# Swapping side chains on a nanobody against Coil containing protein

The target, Coil containing protein: MNALQIAANPTFQAIAIQEALETLSSDTGIAVTALIEQFPRNLKLQTRVAEMVAKAAEVMAESLNK

The starting nanobody, numbered sequentially along its chain: DVQLVESGGGLVQAGGSLRLSCAASGFTFSKRAMYWGRQAPGKGREWVSGISYNGDVTYYADSVKGRFTISRDNAKNTLYLQMNNLKPEDTALYYCARLAGMTSDEIYWGQGTQVTVSS

Modelled complex:
């Protein structure tokens, strides 16, 4: 499965979005529950999470080729 | 520091079942998504299943859907894979994994546990 296939998978996306929000919570000190509440309305947060999800998909896909 | 240790592999006849375990240490297990991968002899690696930090979302490769169930016990820092109706093509080294971070190029892998399914 390549990076585009992984990134397009809706259950992978849901898993990775949740981990991205936990990561941002740890980095910023903002509670993950607050980030979840903000997520639908916060475009900067959505953009940052999308970048993290795409990176995770790339890393997982590249590990299959090694 | 991060350690992932798989167990529960073995030799089983086709149609049989096994339950794999992955004991995790050196990180906050309950905050991390976890994955199972496998590699058959002479073949490339593949991702088998994944699970969100709280267990609410699960992913399965098409080849194992309906036969394998991923689960976790966050109180015991343990990841599981229940494998039912095993087939010879499921023969592989099975390993658990986590991403090193959401912005990292690295994946932490366990050493793996061998599953061999005889016909």
């Amino acid at each position: 499965m390549n990076a585009l296939q992984i990134a397009a998978n809706p259950t992978f996306q849901a898993i990775a979005i949740q981990e991205a929000l936990e990561t941002l919570s740890s980095d910023t000190g903002i509670a993950v529950t607050a980030l979840i509440e903000q997520f639908p309305r916060n475009l900067k947060l959505q953009t940052r999470v999308a970048e993290m999800v795409a990176k995770a998909a790339e890393v997982m896909a590249e590990s299959l080729n090694k | 520091d991060v350690q992932l240790v798989e167990s529960g592999g073995g030799l089983v006849q086709a149609g049989g079942s096994l339950r794999l375990s992955c004991a995790a240490s050196g990180f906050t297990f309950s905050k991390r998504a976890m994955y199972w991968g496998r590699q058959a002899p002479g073949k490339g690696r593949e991702w088998v299943s994944g699970i969100s930090y709280n267990g609410d979302v699960t992913y399965y490769a098409d080849s194992v859907k309906g036969r394998f169930t991923i689960s976790r016990d966050n109180a015991k820092n343990t990841l599981y894979l229940q494998m039912n109706n095993l087939k010879p093509e499921d023969t592989a080294l099975y390993y658990c994994a986590r991403l090193a971070g959401m912005t990292s190029d690295e994946i932490y892998w366990g050493q793996g546990t061998q599953v061999t399914v005889s016909s």

All structures and binding outcomes here are computed rather than measured.

## Serine 104 to methionine, aspartate 105 to alanine, isoleucine 107 to leucine

In the binder's CDR3, Ser104 grazes target Lys55 and Val59, Asp105 forms a salt bridge with Lys55, and Ile107 rests against target Val59 and Met60. For these swaps, the predicted binding verdict is unfavorable, so the starting design remains the incumbent.

Binder Tyr59 gains contact with target Thr11, but Met104 adds nothing, Ala105 cannot pair with a charge, and Leu107 loses Met60. Either loss could be responsible.

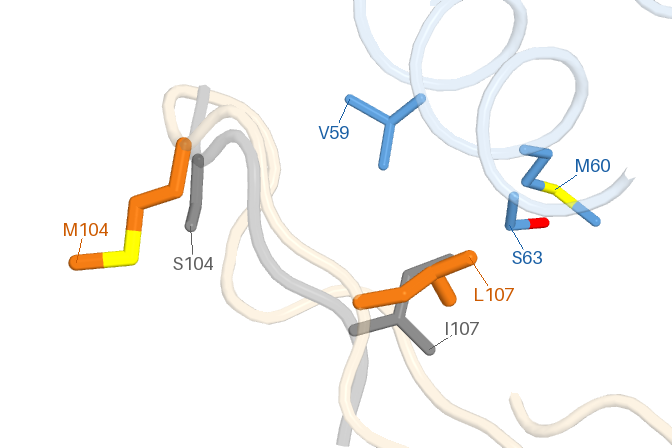
Isoleucine 107 to leucine and serine 104 to methionine, with old side chains gray, new ones orange, and target Val59, Met60 and Ser63 blue. The close-ups each come from a single predicted structure, whose polar contacts are dashed; the discussion ignores those that don't recur across predictions.

## Alanine 33 to histidine, threonine 58 to leucine, tyrosine 59 to threonine

Binder Ala33 makes a backbone hydrogen bond to target Glu19, Thr58 skims Thr11 and Ile15, and Tyr59 leans on Asn9. This candidate's modelled binding is far weaker than the incumbent's.

The complex cannot be placed reliably, so contacts offer no explanation.

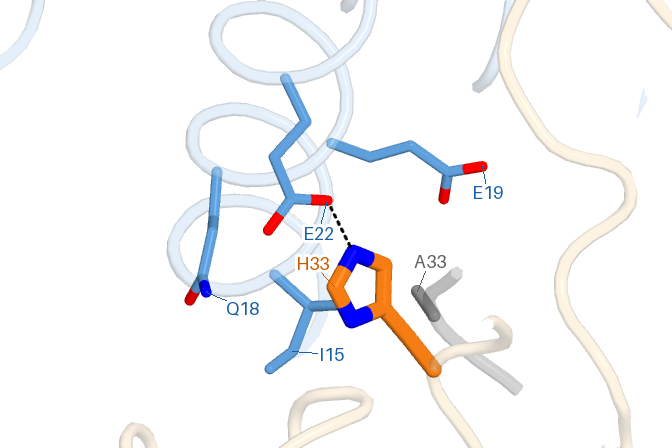
Alanine 33 to histidine, with target Ile15, Gln18, Glu19 and Glu22.

## Tyrosine 35 to tryptophan, threonine 58 to serine, threonine 103 to glutamine

Binder Tyr35 sits against target Phe12 and Met60. Thr58 only brushes the target, as does Thr103 near Arg48, Met52 and Lys55. The candidate brings a predicted affinity gain and becomes the incumbent.

Trp35 additionally reaches target Ile15, and Gln103 hydrogen-bonds to Arg48. Broader hydrophobic cover and a longer polar side chain may both help, though neither is tested alone.

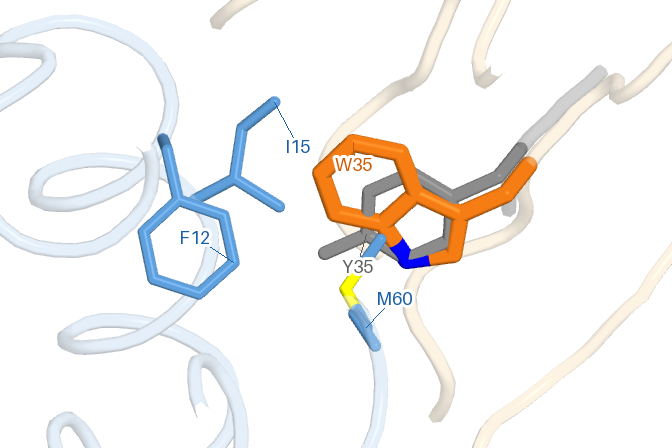
Tyrosine 35 to tryptophan, with target Phe12, Ile15 and Met60.

## Serine 52 to histidine

In CDR2, Ser52 hydrogen-bonds to target Gln18. Following the swap, computed binding is reduced, and serine stays.

His52 lies against target Ile15 and Gln18 without that bond, while binder Val57 loses target Ala14 and Ile15. The ring probably crowds its neighbors.

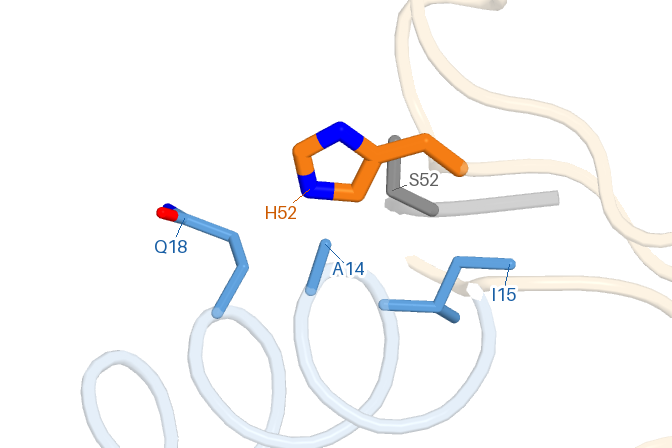
Serine 52 to histidine, with target Ala14, Ile15 and Gln18.

## Tryptophan 35 to phenylalanine, isoleucine 51 to serine, isoleucine 107 to methionine

Binder Trp35 covers target Phe12, Ile15 and Met60, Ile51 hardly reaches Ile15, and Ile107 meets Val59 and Met60. Should these swaps be adopted, the target is expected to be held about equally tightly. The incumbent stands.

Phe35 gives up Ile15, while Met107 adds target Ser63 and binder Met102 adds target Thr23. Gains and losses may cancel.

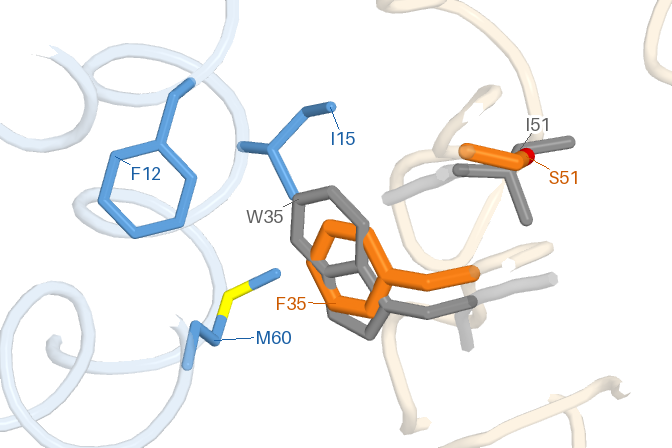
Tryptophan 35 to phenylalanine and isoleucine 51 to serine, with target Phe12, Ile15 and Met60.

## Serine 104 to asparagine

Binder Ser104 has only glancing contact with target Lys55 and Val59. The computed verdict on this swap is unfavorable, and it is dropped.

Asn104 is just as peripheral, yet binder Lys31 loses target Glu22 and Leu99 loses target Ala56. The cost may be indirect, perhaps through loop shape.

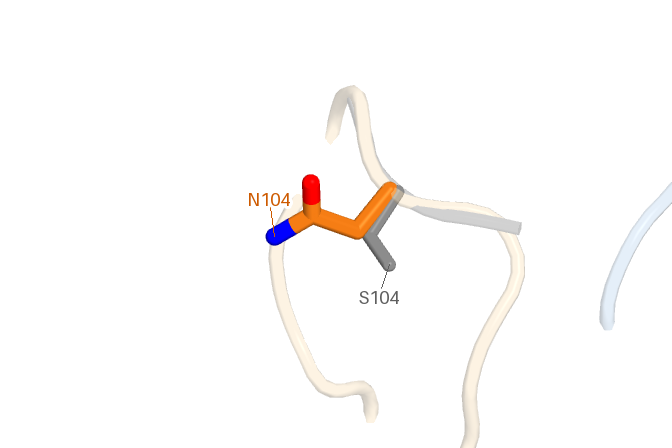
Serine 104 to asparagine, with no target residue near enough to draw.

## Arginine 32 to asparagine

In CDR1, Arg32 forms a salt bridge with target Glu19. This candidate's predicted binding is on par with that of the incumbent, which stays.

Asn32 scarcely reaches Glu19, suggesting that the bridge contributes little.

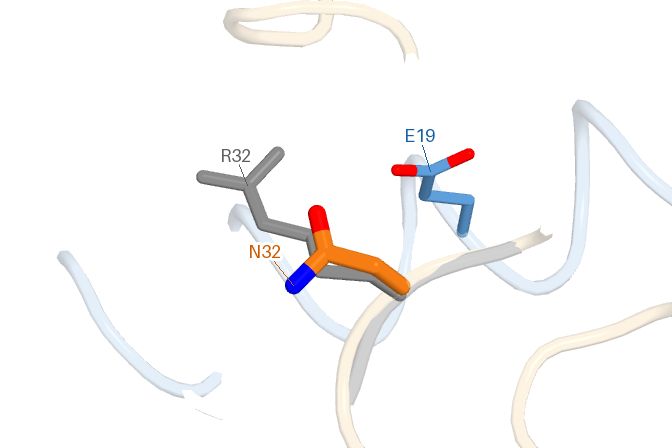
Arginine 32 to asparagine, with target Glu19.

## Tyrosine 53 to threonine

In CDR2, Tyr53 rests on target Gln18. The swap yields a gain in predicted affinity and is carried forward.

Thr53 hydrogen-bonds to Gln18 and contacts target Glu19. Binder Asp56 also bonds to Gln18 as Ser52 lets go, and Lys31 bonds to target Ser26. A smaller side chain plausibly lets the loops settle against this polar stretch of helix.

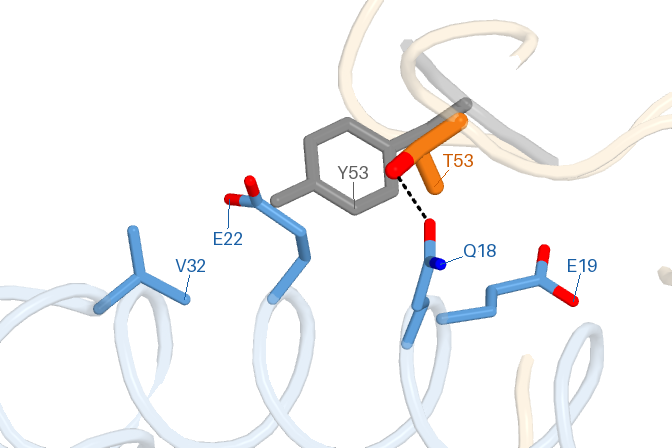
Tyrosine 53 to threonine, with target Gln18, Glu19, Glu22 and Val32.

## Lysine 31 to tyrosine, arginine 32 to lysine, methionine 102 to leucine

Binder Lys31 touches target Glu22 and bonds to Ser26, Arg32 pairs with Glu19, and Met102 nestles among target Glu19, Ala20, Thr23 and Met52. After these swaps, modelled binding is reduced, and the incumbent remains.

Lys32 preserves the salt bridge, but Tyr31 loses Ser26 and Leu102 loses Thr23, making those two swaps the likelier causes.

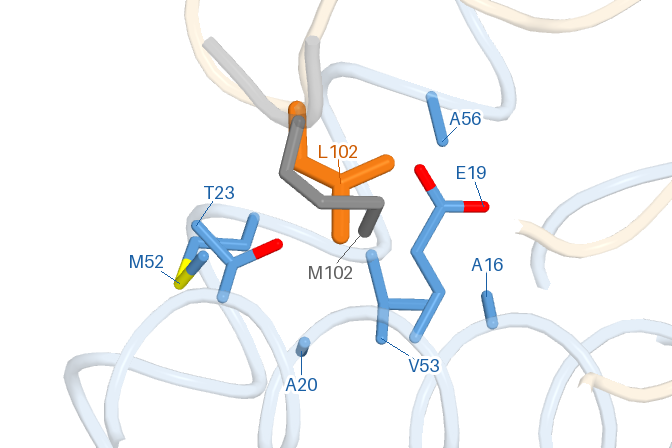
Methionine 102 to leucine, with target residues including Glu19, Ala20, Thr23 and Met52.

## Tryptophan 35 to tyrosine, alanine 100 to proline, methionine 102 to isoleucine

Binder Trp35 spans target Phe12, Ile15 and Met60, Ala100 has no consistent partner, and Met102 lies between the target's Glu19–Thr23 stretch and Met52. With these swaps adopted, the target is predicted to be held far more weakly, so none is kept.

Tyr35 loses Ile15 and Ile102 loses target Glu19 and Ala20, although Pro100 gains Val59. Branched isoleucine may fit poorly and proline may distort CDR3, but their effects cannot be separated.

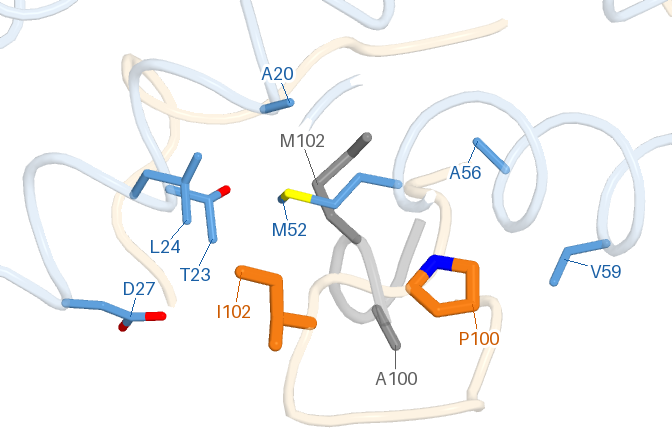
Methionine 102 to isoleucine and alanine 100 to proline, with target residues including Ala20, Thr23, Met52 and Val59.

## Serine 58 to threonine

Binder Ser58 skims target Thr11 and Ile15. For this reversion, the predicted verdict is neutral, and serine is retained.

Thr58 is equally marginal, though binder Ser52 regains its bond to target Gln18. The earlier three-swap gain therefore probably came from position 35, position 103 or both.

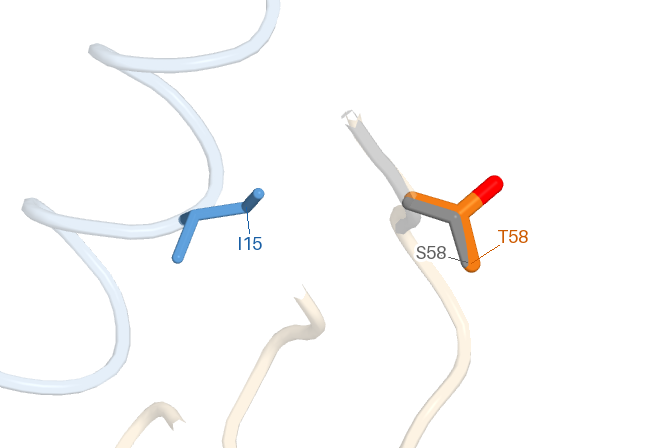
Serine 58 to threonine, with target Ile15.

## Leucine 99 to phenylalanine

In CDR3, Leu99 contacts target Ala56 and Val59. The candidate's computed binding roughly matches the incumbent's, so leucine stays.

Phe99 keeps both partners and adds target Met60. This hydrophobic patch seems to accept extra bulk without rewarding it.

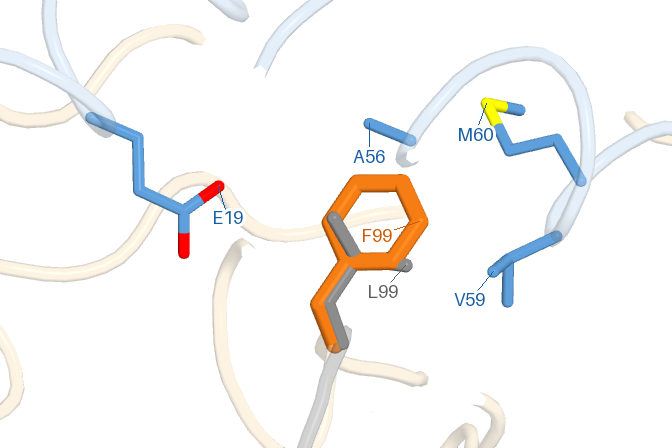
Leucine 99 to phenylalanine, with target Glu19, Ala56, Val59 and Met60.

## Glycine 50 to tyrosine, asparagine 54 to histidine, aspartate 105 to glycine

Binder Gly50 and Asn54 lightly touch target Ile15 and Gln18, respectively, while Asp105 pairs with Lys55. The candidate shows a large loss of predicted affinity and is discarded.

Tyr50 presses on Ile15 and Gln18, His54 finds no stable partner, and the salt bridge disappears. Framework Trp47 also loses its hydrogen bond to the backbone of target Met60. Crowding at position 50 may compound the missing charge.

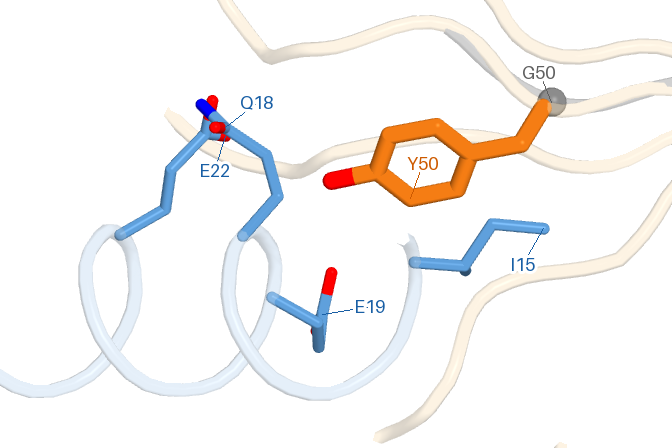
Glycine 50 to tyrosine, with the old binder overlaid on the new pose beside target Ile15, Gln18, Glu19 and Glu22.

## Aspartate 105 to leucine

Binder Asp105, the partner of target Lys55, now changes alone. Following the swap, predicted binding is reduced, and aspartate stays.

Leu105 lies against target Lys55 and Val59, but nonpolar contact apparently cannot replace the charge pair.

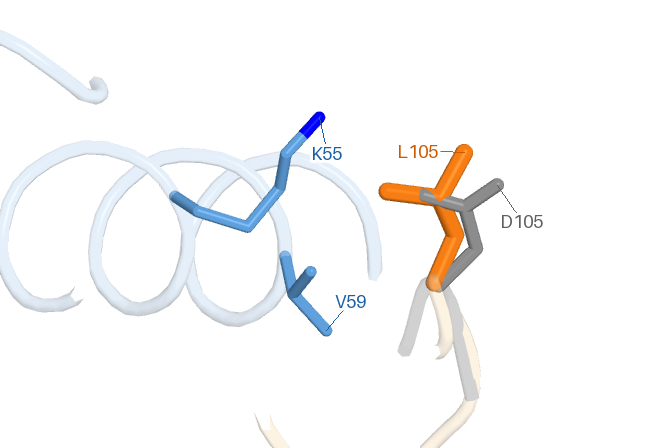
Aspartate 105 to leucine, with target Lys55 and Val59.

## Arginine 32 to tyrosine

Binder Arg32 still bridges to target Glu19. Should tyrosine replace it, the expected grip on the target is about the same, so the incumbent holds.

Tyr32 rests against Glu19, again suggesting that positive charge is dispensable here.

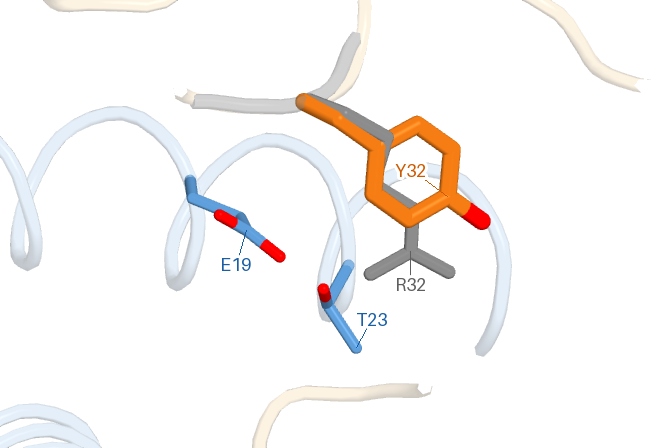
Arginine 32 to tyrosine, with target Glu19 and Thr23.

## Arginine 32 to glutamate

This swap reverses the binder charge paired with target Glu19. The modelled verdict is neutral, and arginine remains.

Glu32 puts like charges close together, and Glu19 trades its backbone hydrogen bond with binder Ala33 for one with Gly101. That rearrangement may offset the repulsion.

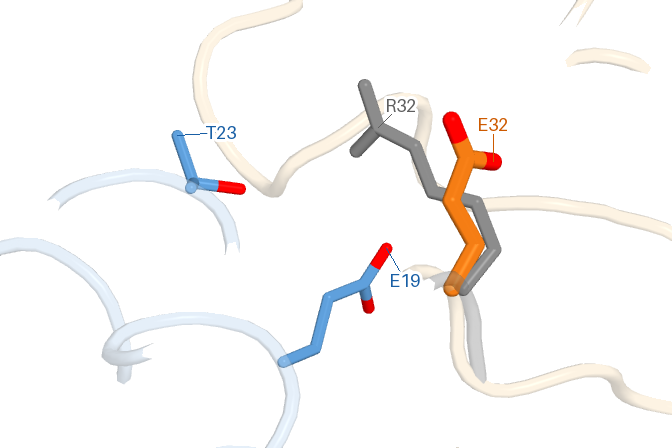
Arginine 32 to glutamate, with target Glu19 and Thr23.

## The resulting design

The best design carries tyrosine 35 to tryptophan, tyrosine 53 to threonine, threonine 58 to serine and threonine 103 to glutamine. Its interface is confidently modelled, and its predicted binding is far better than the starting nanobody's.

Final sequence: DVQLVESGGGLVQAGGSLRLSCAASGFTFSKRAMWWGRQAPGKGREWVSGISTNGDVSYYADSVKGRFTISRDNAKNTLYLQMNNLKPEDTALYYCARLAGMQSDEIYWGQGTQVTVSS

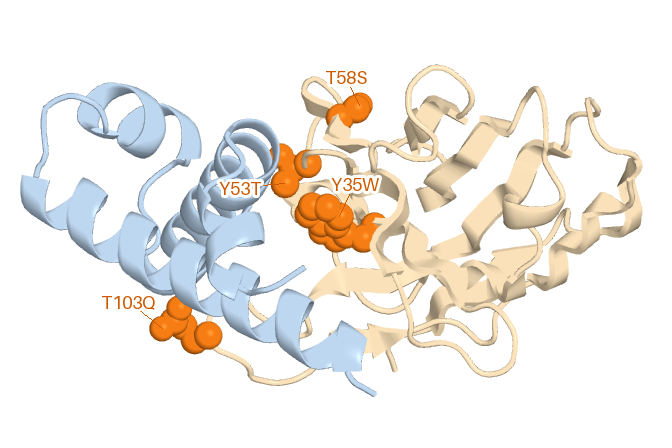
The whole final complex, with the target pale blue, the binder pale orange and the changed side chains as orange spheres.

## What this target wants from a binder

The predictions favor hydrophobic cover across the target's helices. Binder position 35 suits a large aromatic over Phe12, Ile15 and Met60, and 102 appears to suit flexible methionine between Ala20, Thr23 and Met52, though neither position is varied alone. Nonpolar residues at 99 and 107 cover the area around target Val59, while framework Trp47, never swapped, sits on Met60 and Leu64.

Among polar contacts, they favor small hydroxyl side chains at binder positions 52 and 53 near target Gln18, and aspartate at 105 opposite Lys55. The bonds from binder Lys31 to Ser26 and Gln103 to Arg48 may also help. Salt bridges are not equally valuable: position 32 gives up its own with little predicted effect, whereas every candidate lacking Asp105 fares worse.

The predictions argue against removing that aspartate, placing histidine at 52 or replacing Ser104. Bulk at 33 or 50 and proline at 100 also warrant caution, although each appears only alongside other swaps.